# Reshaping a nanobody against a CinA domain

The target was the CinA C-terminal domain-containing protein from Eubacteriales.

Target sequence: MEQCNKIIEILKNNNLSISGAESITGGLISSELVKVSGASDVFRGTLVSYQSSVKINTLKVDKQLIDKYTPVSIAVLSSMLDGAKNLFDTDIVYAITGSAGPTSYDGIPVGLVYYGISYKNHQYLHKKVYTGSRCDIIKEAKNDLIDLILEIIIK

Starting nanobody, numbered sequentially along the chain: EVQLVESGGGLVQPGGSLRLSCAASGFTFSESALSWVRQAPGKGLEWIGTIFEGGFTKYNPSLKSLVTISRDNSKNTLYLQMNSLRAEDTATYYCAANGPDVLYVPPPHYKYWGQGTTVTVSS

The predicted pose of the binder on its target:
Amino acid sequence: MEQCNKIIEILKNNNLSISGAESITGGLISSELVKVSGASDVFRGTLVSYQSSVKINTLKVDKQLIDKYTPVSIAVLSSMLDGAKNLFDTDIVYAITGSAGPTSYDGIPVGLVYYGISYKNHQYLHKKVYTGSRCDIIKEAKNDLIDLILEIIIK
Amino acid sequence: EVQLVESGGGLVQPGGSLRLSCAASGFTFSESALSWVRQAPGKGLEWIGTIFEGGFTKYNPSLKSLVTISRDNSKNTLYLQMNSLRAEDTATYYCAANGPDVLYVPPPHYKYWGQGTTVTVSS
Repeated sequence: MEQCNKIIEILKNNNLSISGAESITGGLISSELVKVSGASDVFRGTLVSYQSSVKINTLKVDKQLIDKYTPVSIAVLSSMLDGAKNLFDTDIVYAITGSAGPTSYDGIPVGLVYYGISYKNHQYLHKKVYTGSRCDIIKEAKNDLIDLILEIIIK
Repeated sequence: EVQLVESGGGLVQPGGSLRLSCAASGFTFSESALSWVRQAPGKGLEWIGTIFEGGFTKYNPSLKSLVTISRDNSKNTLYLQMNSLRAEDTATYYCAANGPDVLYVPPPHYKYWGQGTTVTVSS
């Protein structure tokens, strides 16, 4: 895809590395990146932290944040970025967590997604409510995170 | 019109404690992220921390053990609690915000600033 080709090219040209942590997307971000020839020069890996226990045990997200704010929240997103940064130690880290539905649990609206990146000691955190099927929500959230990565690294 | 007004500064002895307040108006306080920033004499700006809607807070790692940020949505007021103050904590303390559409931590720039309140830590 054109966006991922540009991402890999820019990262290679600037000697930058990338990694991440995915929940709702199940690994789709990393799957798109590795389709590009040369991805192994810049992409270190991704953790699919689908269950909260993986966020807690591997990313070291504080369980109390999950209990207080739910796994779909700005607090957990920010903590996922911190955890992935510590785990992979790359220049750019992405993360995404959300609710694809079709049913809502514990008051979490269907289609609510938090996504973001960490770059140069800044976190760029986005919240969006998507509509459509479970697959539509996952696809559009994946595309928006890829677009955010490109938007921030071009600068 | 957005307004941010800090208060609670003054002279305090080393080892003392102080709570600063920031009264906010002109935006939906409960849905906004707010930050504390300080500037020591002759130094650059130093981000202290940001509190988000719902109370989640992110701190400058070098200051995390020294400060606590809180908010009272019923009073539209942001607080900064400082303990075990030292001479190097002497600074002008500002509250700052970018409005509801900016979710950067720390933000590269703040759109709205208070006038600041001065804290002097001296014997």

Every structure, and every verdict on whether binding rose, fell or held, was computed rather than measured.

## CDR2 at the helices, CDR3 along the strand

The G55T variant gave about the same predicted affinity as the starting design. Gly55, in the binder's CDR2, had only grazed the target's Tyr69, whereas threonine hydrogen-bonded to both Lys68 and Tyr69. These bonds may have done little more than replace bonds to water. The starting design remained the parent sequence, on which the next variant was built.

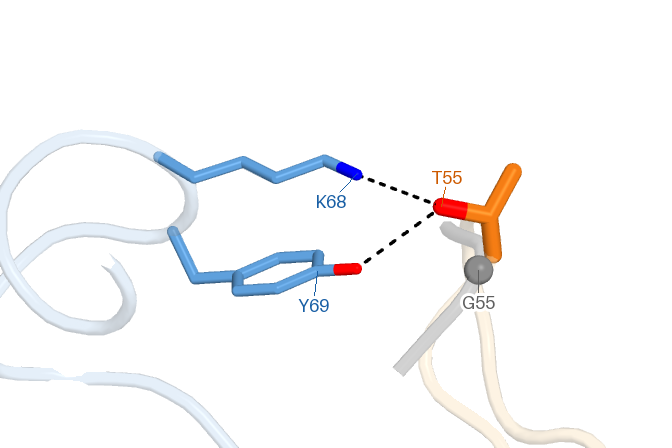
G55T beside target Lys68 and Tyr69, with the old side chain in gray, the new one in orange and target residues in blue. These views use one predicted model apiece and draw its polar contacts as dashes; the text counts only contacts that most of the models share.

Compared with the parent sequence, P106D was predicted to be roughly equivalent. Pro106, in CDR3, had rested against target His122 and made a backbone hydrogen bond to it. Aspartate kept the packing but bonded to target Tyr124 instead. Meanwhile, binder Tyr104 left Tyr124, and binder Val105 lost its backbone pairing with target Gln123. Gains and losses apparently cancelled, and the substitution was not kept.

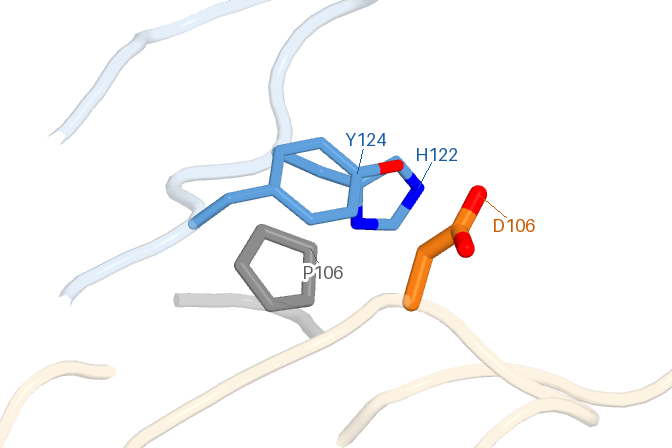
P106D with target His122 and Tyr124, the old binder superimposed on the new pose.

Placed together in the parent sequence, F56D, Y104I and P108M seemed highly unfavorable to predicted binding. Binder Phe56 had nestled among Leu65, Tyr69, Ile74, Ala75 and Ser78 on the target's helices. In CDR3, Tyr104 had lain against target Tyr124, and Pro108 had just reached target His122. The variant could not be placed reliably, so its contacts were unknown. Burying a charge in the largely nonpolar helical patch was a plausible cost, but the aspartate was never tested alone.

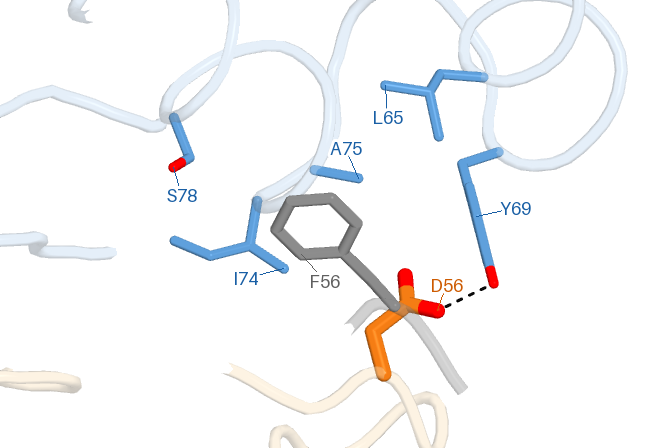
F56D among target Leu65, Tyr69, Ile74, Ala75 and Ser78.

F56Y, V105P and P106N versus the parent sequence came out about even in predicted binding. Tyr56 preserved most of the ring's packing on the target helices. Proline, which has no backbone NH to donate, touched target Gln123 without pairing with it, and Asn106 lay against target His122 without the earlier hydrogen bond. The contacts did not explain why these losses cost so little.

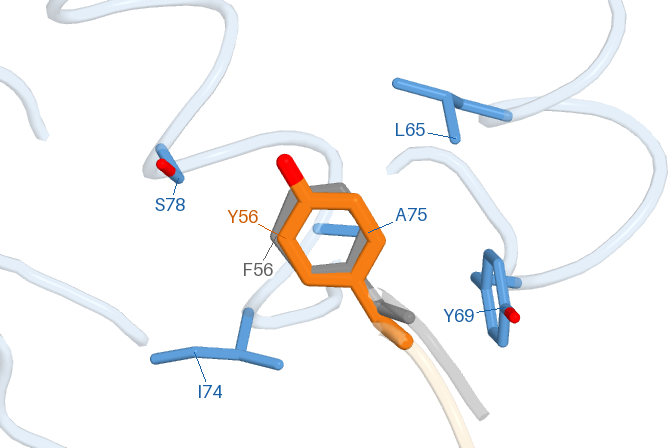
F56Y with target Leu65, Tyr69, Ile74, Ala75 and Ser78.

Of the parent sequence and a variant carrying K58D, L103Y and V105N, neither was clearly the better predicted binder. Aspartate gave up the salt bridge between binder Lys58 and target Asp82, and Asn105 traded backbone pairing with target Gln123 for packing against Tyr124. Tyr103 kept leucine's backbone bond to target Leu125, while its larger ring also reached Ile74, Tyr114 and Lys127. Binder Tyr104 shifted to pair with Leu125 as well. Broader CDR3 contact may have offset the lost charge pair.

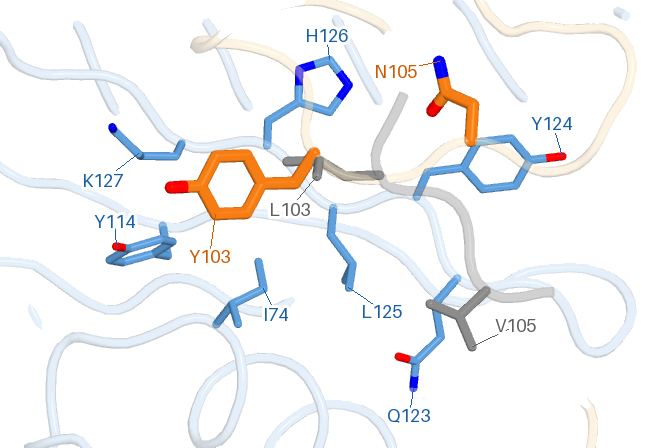
L103Y and V105N with target Ile74, Tyr114 and Gln123 through Lys127.

What F56L did, basically, was leave predicted binding as it was. Of the helical patch covered by phenylalanine, the smaller leucine touched only target Ala75. CDR3 also adjusted: binder Asp101, Val102 and Leu103 found target Lys127, His126 and Tyr114 respectively, while binder Tyr104 and Val105 lost their holds. An aromatic ring thus appeared dispensable at position 56, perhaps because leucine was still nonpolar and CDR3 compensated.

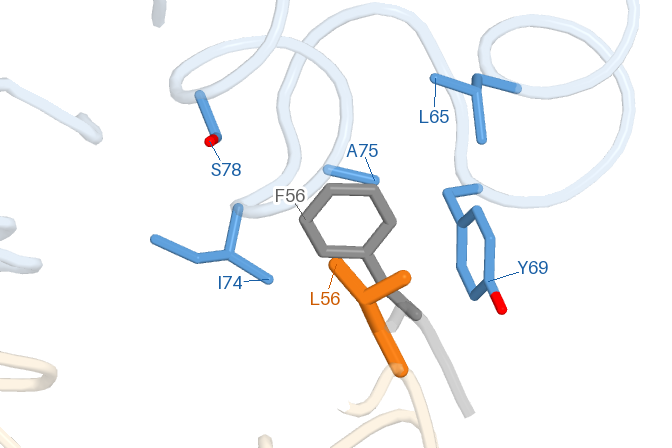
F56L with target Leu65, Tyr69, Ile74, Ala75 and Ser78.

The variant combining F56G, V105P and P106D showed a large loss of predicted affinity. No dependable bound arrangement emerged. Each of the CDR3 substitutions had been tolerated in an earlier variant, which cast suspicion on glycine, a residue with no side chain to offer the target helices. The combination itself could also have been responsible.

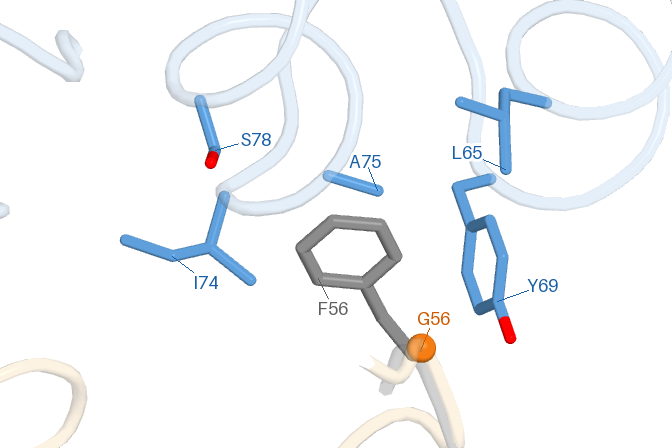
F56G with target Leu65, Tyr69, Ile74, Ala75 and Ser78, the variant superimposed on the earlier design's pose.

## The charged residues of CDR2

Against the parent sequence, E53Q, K58H and P106V together were computed to bind far worse. Binder Glu53 had formed a salt bridge with target Lys127, and binder Lys58 with target Asp82. Glutamine and a mostly neutral histidine removed those charges, while valine replaced the proline beside target His122. The modelled complex was too uncertain to read. Since an earlier variant had tolerated losing the Lys58 bridge, accumulated losses seemed a likelier cause than that bridge alone.

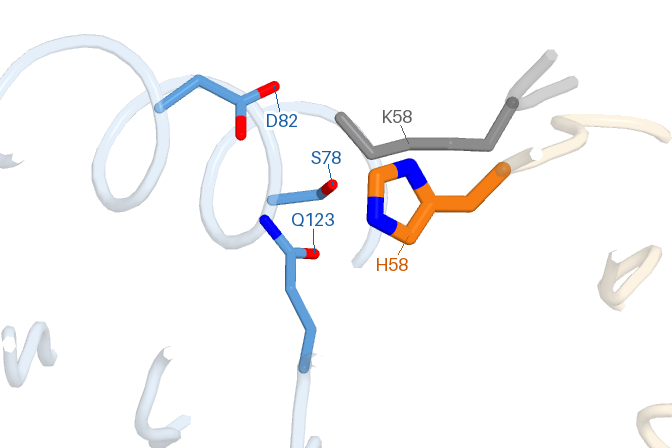
K58H near target Ser78, Asp82 and Gln123.

## Side chains facing the helices and the strand

Introduced into the parent sequence, F56L, V105W and P106Y appeared unfavorable to modelled binding. Leu56 again touched only target Ala75. Trp105 abandoned the backbone pairing with target Gln123 and reached His126, Leu148, Glu151 and Ile152, while Tyr106 met target His122 without a hydrogen bond. Because F56L alone had been neutral, the bulky CDR3 pair probably contributed, perhaps by disturbing the loop's fit along the strand. Touching more of the target was not enough.

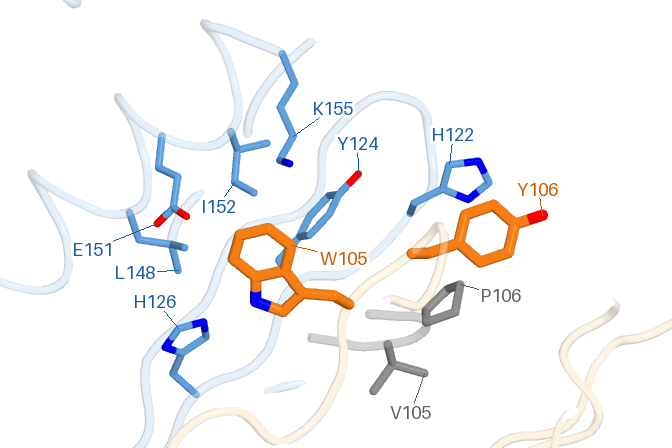
V105W and P106Y with target residues including His122, His126, Leu148, Glu151 and Ile152, the old binder superimposed on the new pose.

F56Y, L103Y and H109Y versus the parent sequence gave far stronger predicted binding. Tyr56 retained phenylalanine's whole helical patch and its backbone hydrogen bond to target Tyr69. Tyr103 stayed paired with target Leu125 and added packing against Ile74, so that it spanned strand and helix. Binder Val105 gained packing against target Gln123, while position 109 had no lasting contact before or after.

Extra packing with the backbone bonds intact could explain the gain. No single substitution could be credited, however, and both F56Y and L103Y had appeared in neutral combinations. This variant became the parent sequence.

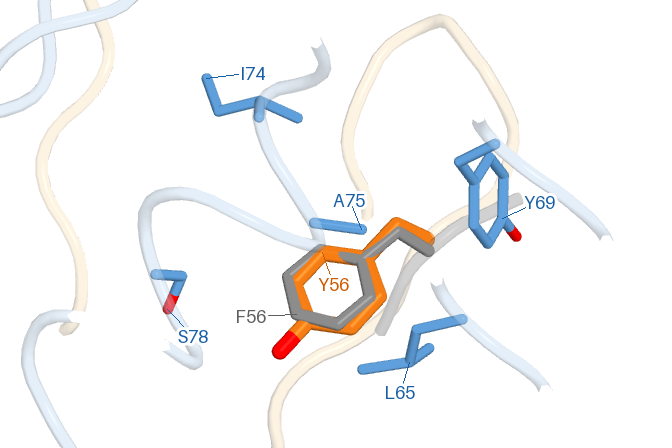
F56Y surrounded by target Leu65, Tyr69, Ile74, Ala75 and Ser78.

## The CDR3 loop and Lys58 of CDR2

Of the new parent sequence and its D101G variant, the better predicted binder was the variant. Neither aspartate nor glycine at this CDR3 position held a steady contact with the target, but binder Pro108 now settled against target Tyr124. The effect was presumably indirect: glycine allows backbone angles that other residues resist, and it also removed a charge. D101G was carried forward into the parent sequence.

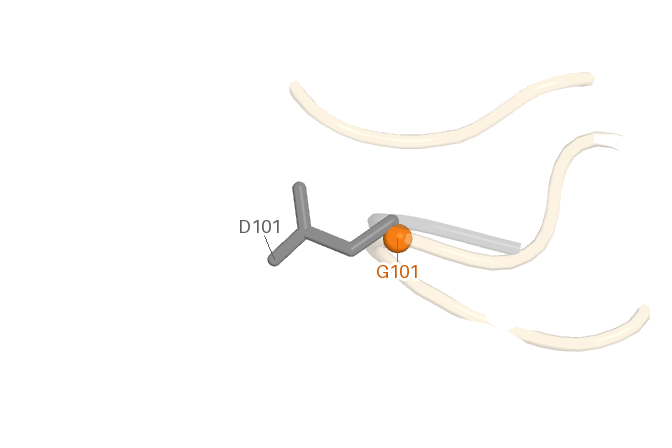
D101G, with no target residue near enough to be drawn.

What K58R, P107Q and P108T did together was sharply reduce predicted binding. By now, binder Lys58 hydrogen-bonded to target Ser78 and Gln123 besides bridging to Asp82. Arginine kept all of this except the bond to Gln123. In CDR3, Pro107 had only brushed target His122, and Pro108 had leaned on His122 and Tyr124; neither replacement made a lasting contact. Removing adjacent prolines may have loosened the loop, although their effect could not be separated from the arginine's.

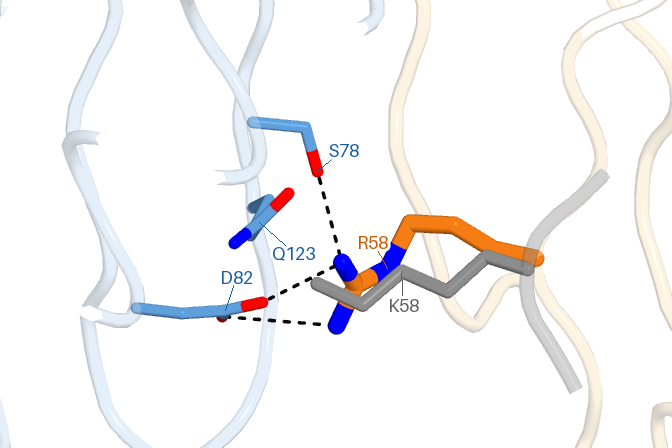
K58R near target Ser78, Asp82 and Gln123.

## CDR3 opposite target His122 and Gln123

The P106N variant showed a loss of predicted affinity. Asparagine kept the backbone hydrogen bond to target His122 but lost the packing that the proline ring had supplied. Binder Tyr104 gained contact with target His126, which apparently did not compensate. P106N had been part of a neutral combination in the starting design, so the value of this proline seemed to depend on the surrounding sequence.

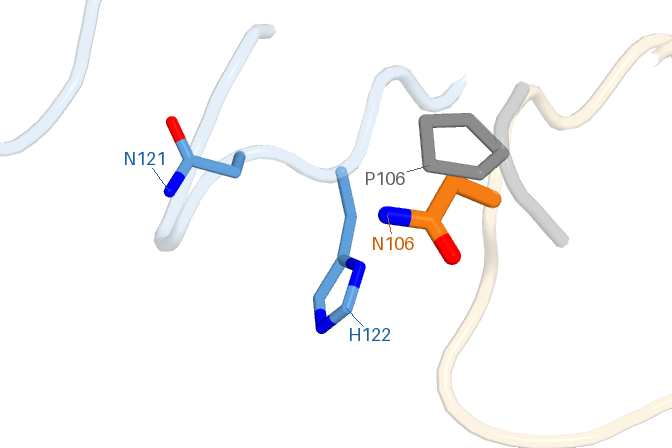
P106N beside target Asn121 and His122.

With the parent sequence as reference, V105L was predicted to be far worse. Leucine kept the backbone pairing with target Gln123, but its side chain lay against Leu125 instead of Gln123. Elsewhere in the binder, Phe52 lost its contact with target Leu125, Lys58 its bond to target Gln123, and Pro108 its packing against target Tyr124. The longer side chain probably crowded its neighbors, so that a chemically conservative substitution unsettled both loops.

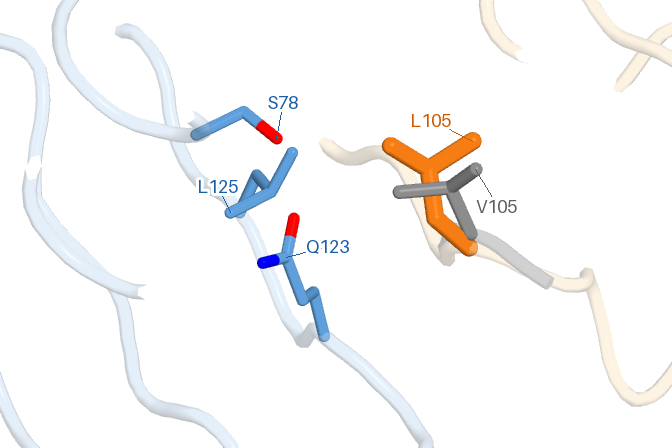
V105L with target Ser78, Gln123 and Leu125.

When placed in the parent sequence, G55M, V105Q and P106M seemed strongly unfavorable to predicted binding. Met55, like glycine, only skimmed target Tyr69. Gln105 and Met106 lost their backbone bonds and packing with target Gln123 and His122, leaving only glancing contact with the strand. Binder Tyr56 lost its bond to target Tyr69, and binder Pro108 left target Tyr124, which binder Tyr109 now touched. The weakened hold on the strand was a likely cause, in line with the preceding single substitutions.

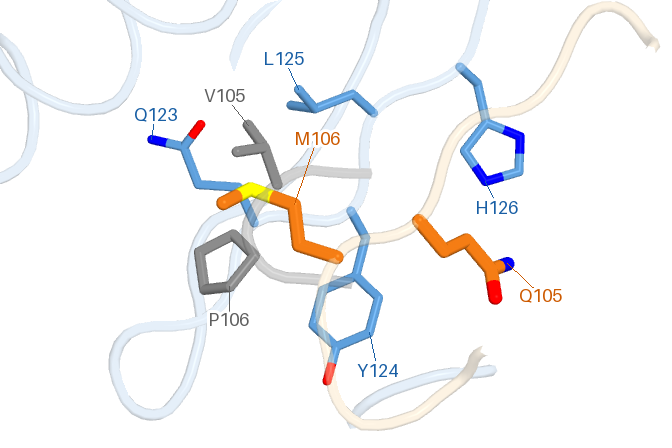
V105Q and P106M with target Gln123 through His126, the old binder superimposed on the new pose.

## The whole interface

The best design carried F56Y, D101G, L103Y and H109Y, and was predicted to bind far better than the starting nanobody.

Final sequence: EVQLVESGGGLVQPGGSLRLSCAASGFTFSESALSWVRQAPGKGLEWIGTIFEGGYTKYNPSLKSLVTISRDNSKNTLYLQMNSLRAEDTATYYCAANGPGVYYVPPPYYKYWGQGTTVTVSS

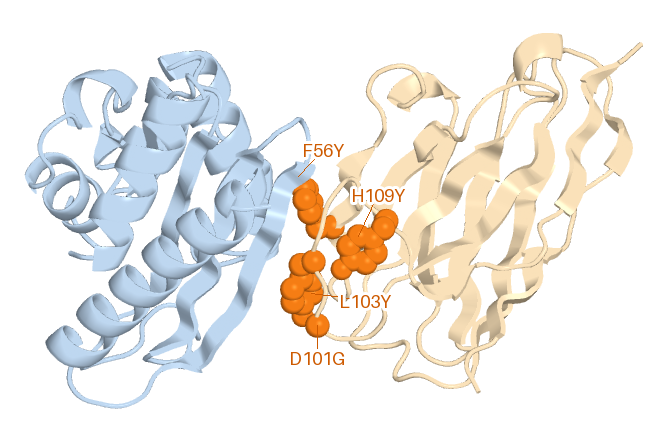
The final complex, with the target in pale blue, the binder in pale orange and side chains that differ from the start as orange spheres.

The predictions favored a binder that covered the target's helical patch while pairing its backbone with the strand from His122 to Leu125. In CDR2, they favored a substantial, largely nonpolar side chain at position 56: tyrosine in the best design, with phenylalanine and leucine also workable. Binder Phe52 covered target Ile74 and Leu125, and Lys58 supplied a positive charge opposite target Asp82. The salt bridge from binder Glu53 was absent from the final interface.

In CDR3, the favored arrangement had Tyr103 spanning target Ile74 and Leu125, Tyr104 against target Tyr124, a compact valine at 105 paired with target Gln123, and prolines at 106 and 108 against target His122. Glycine at 101 helped without a steady contact of its own, while the contribution of Tyr109 remained unresolved.

Once that arrangement was in place, the predictions disfavored lengthening the side chain at 105 or replacing Pro106. With less certainty, because the substitutions came in groups, they also argued against aspartate or glycine at 56, bulky aromatics at 105 and 106, neutralizing Glu53 and Lys58 together, and removing the prolines at 107 and 108.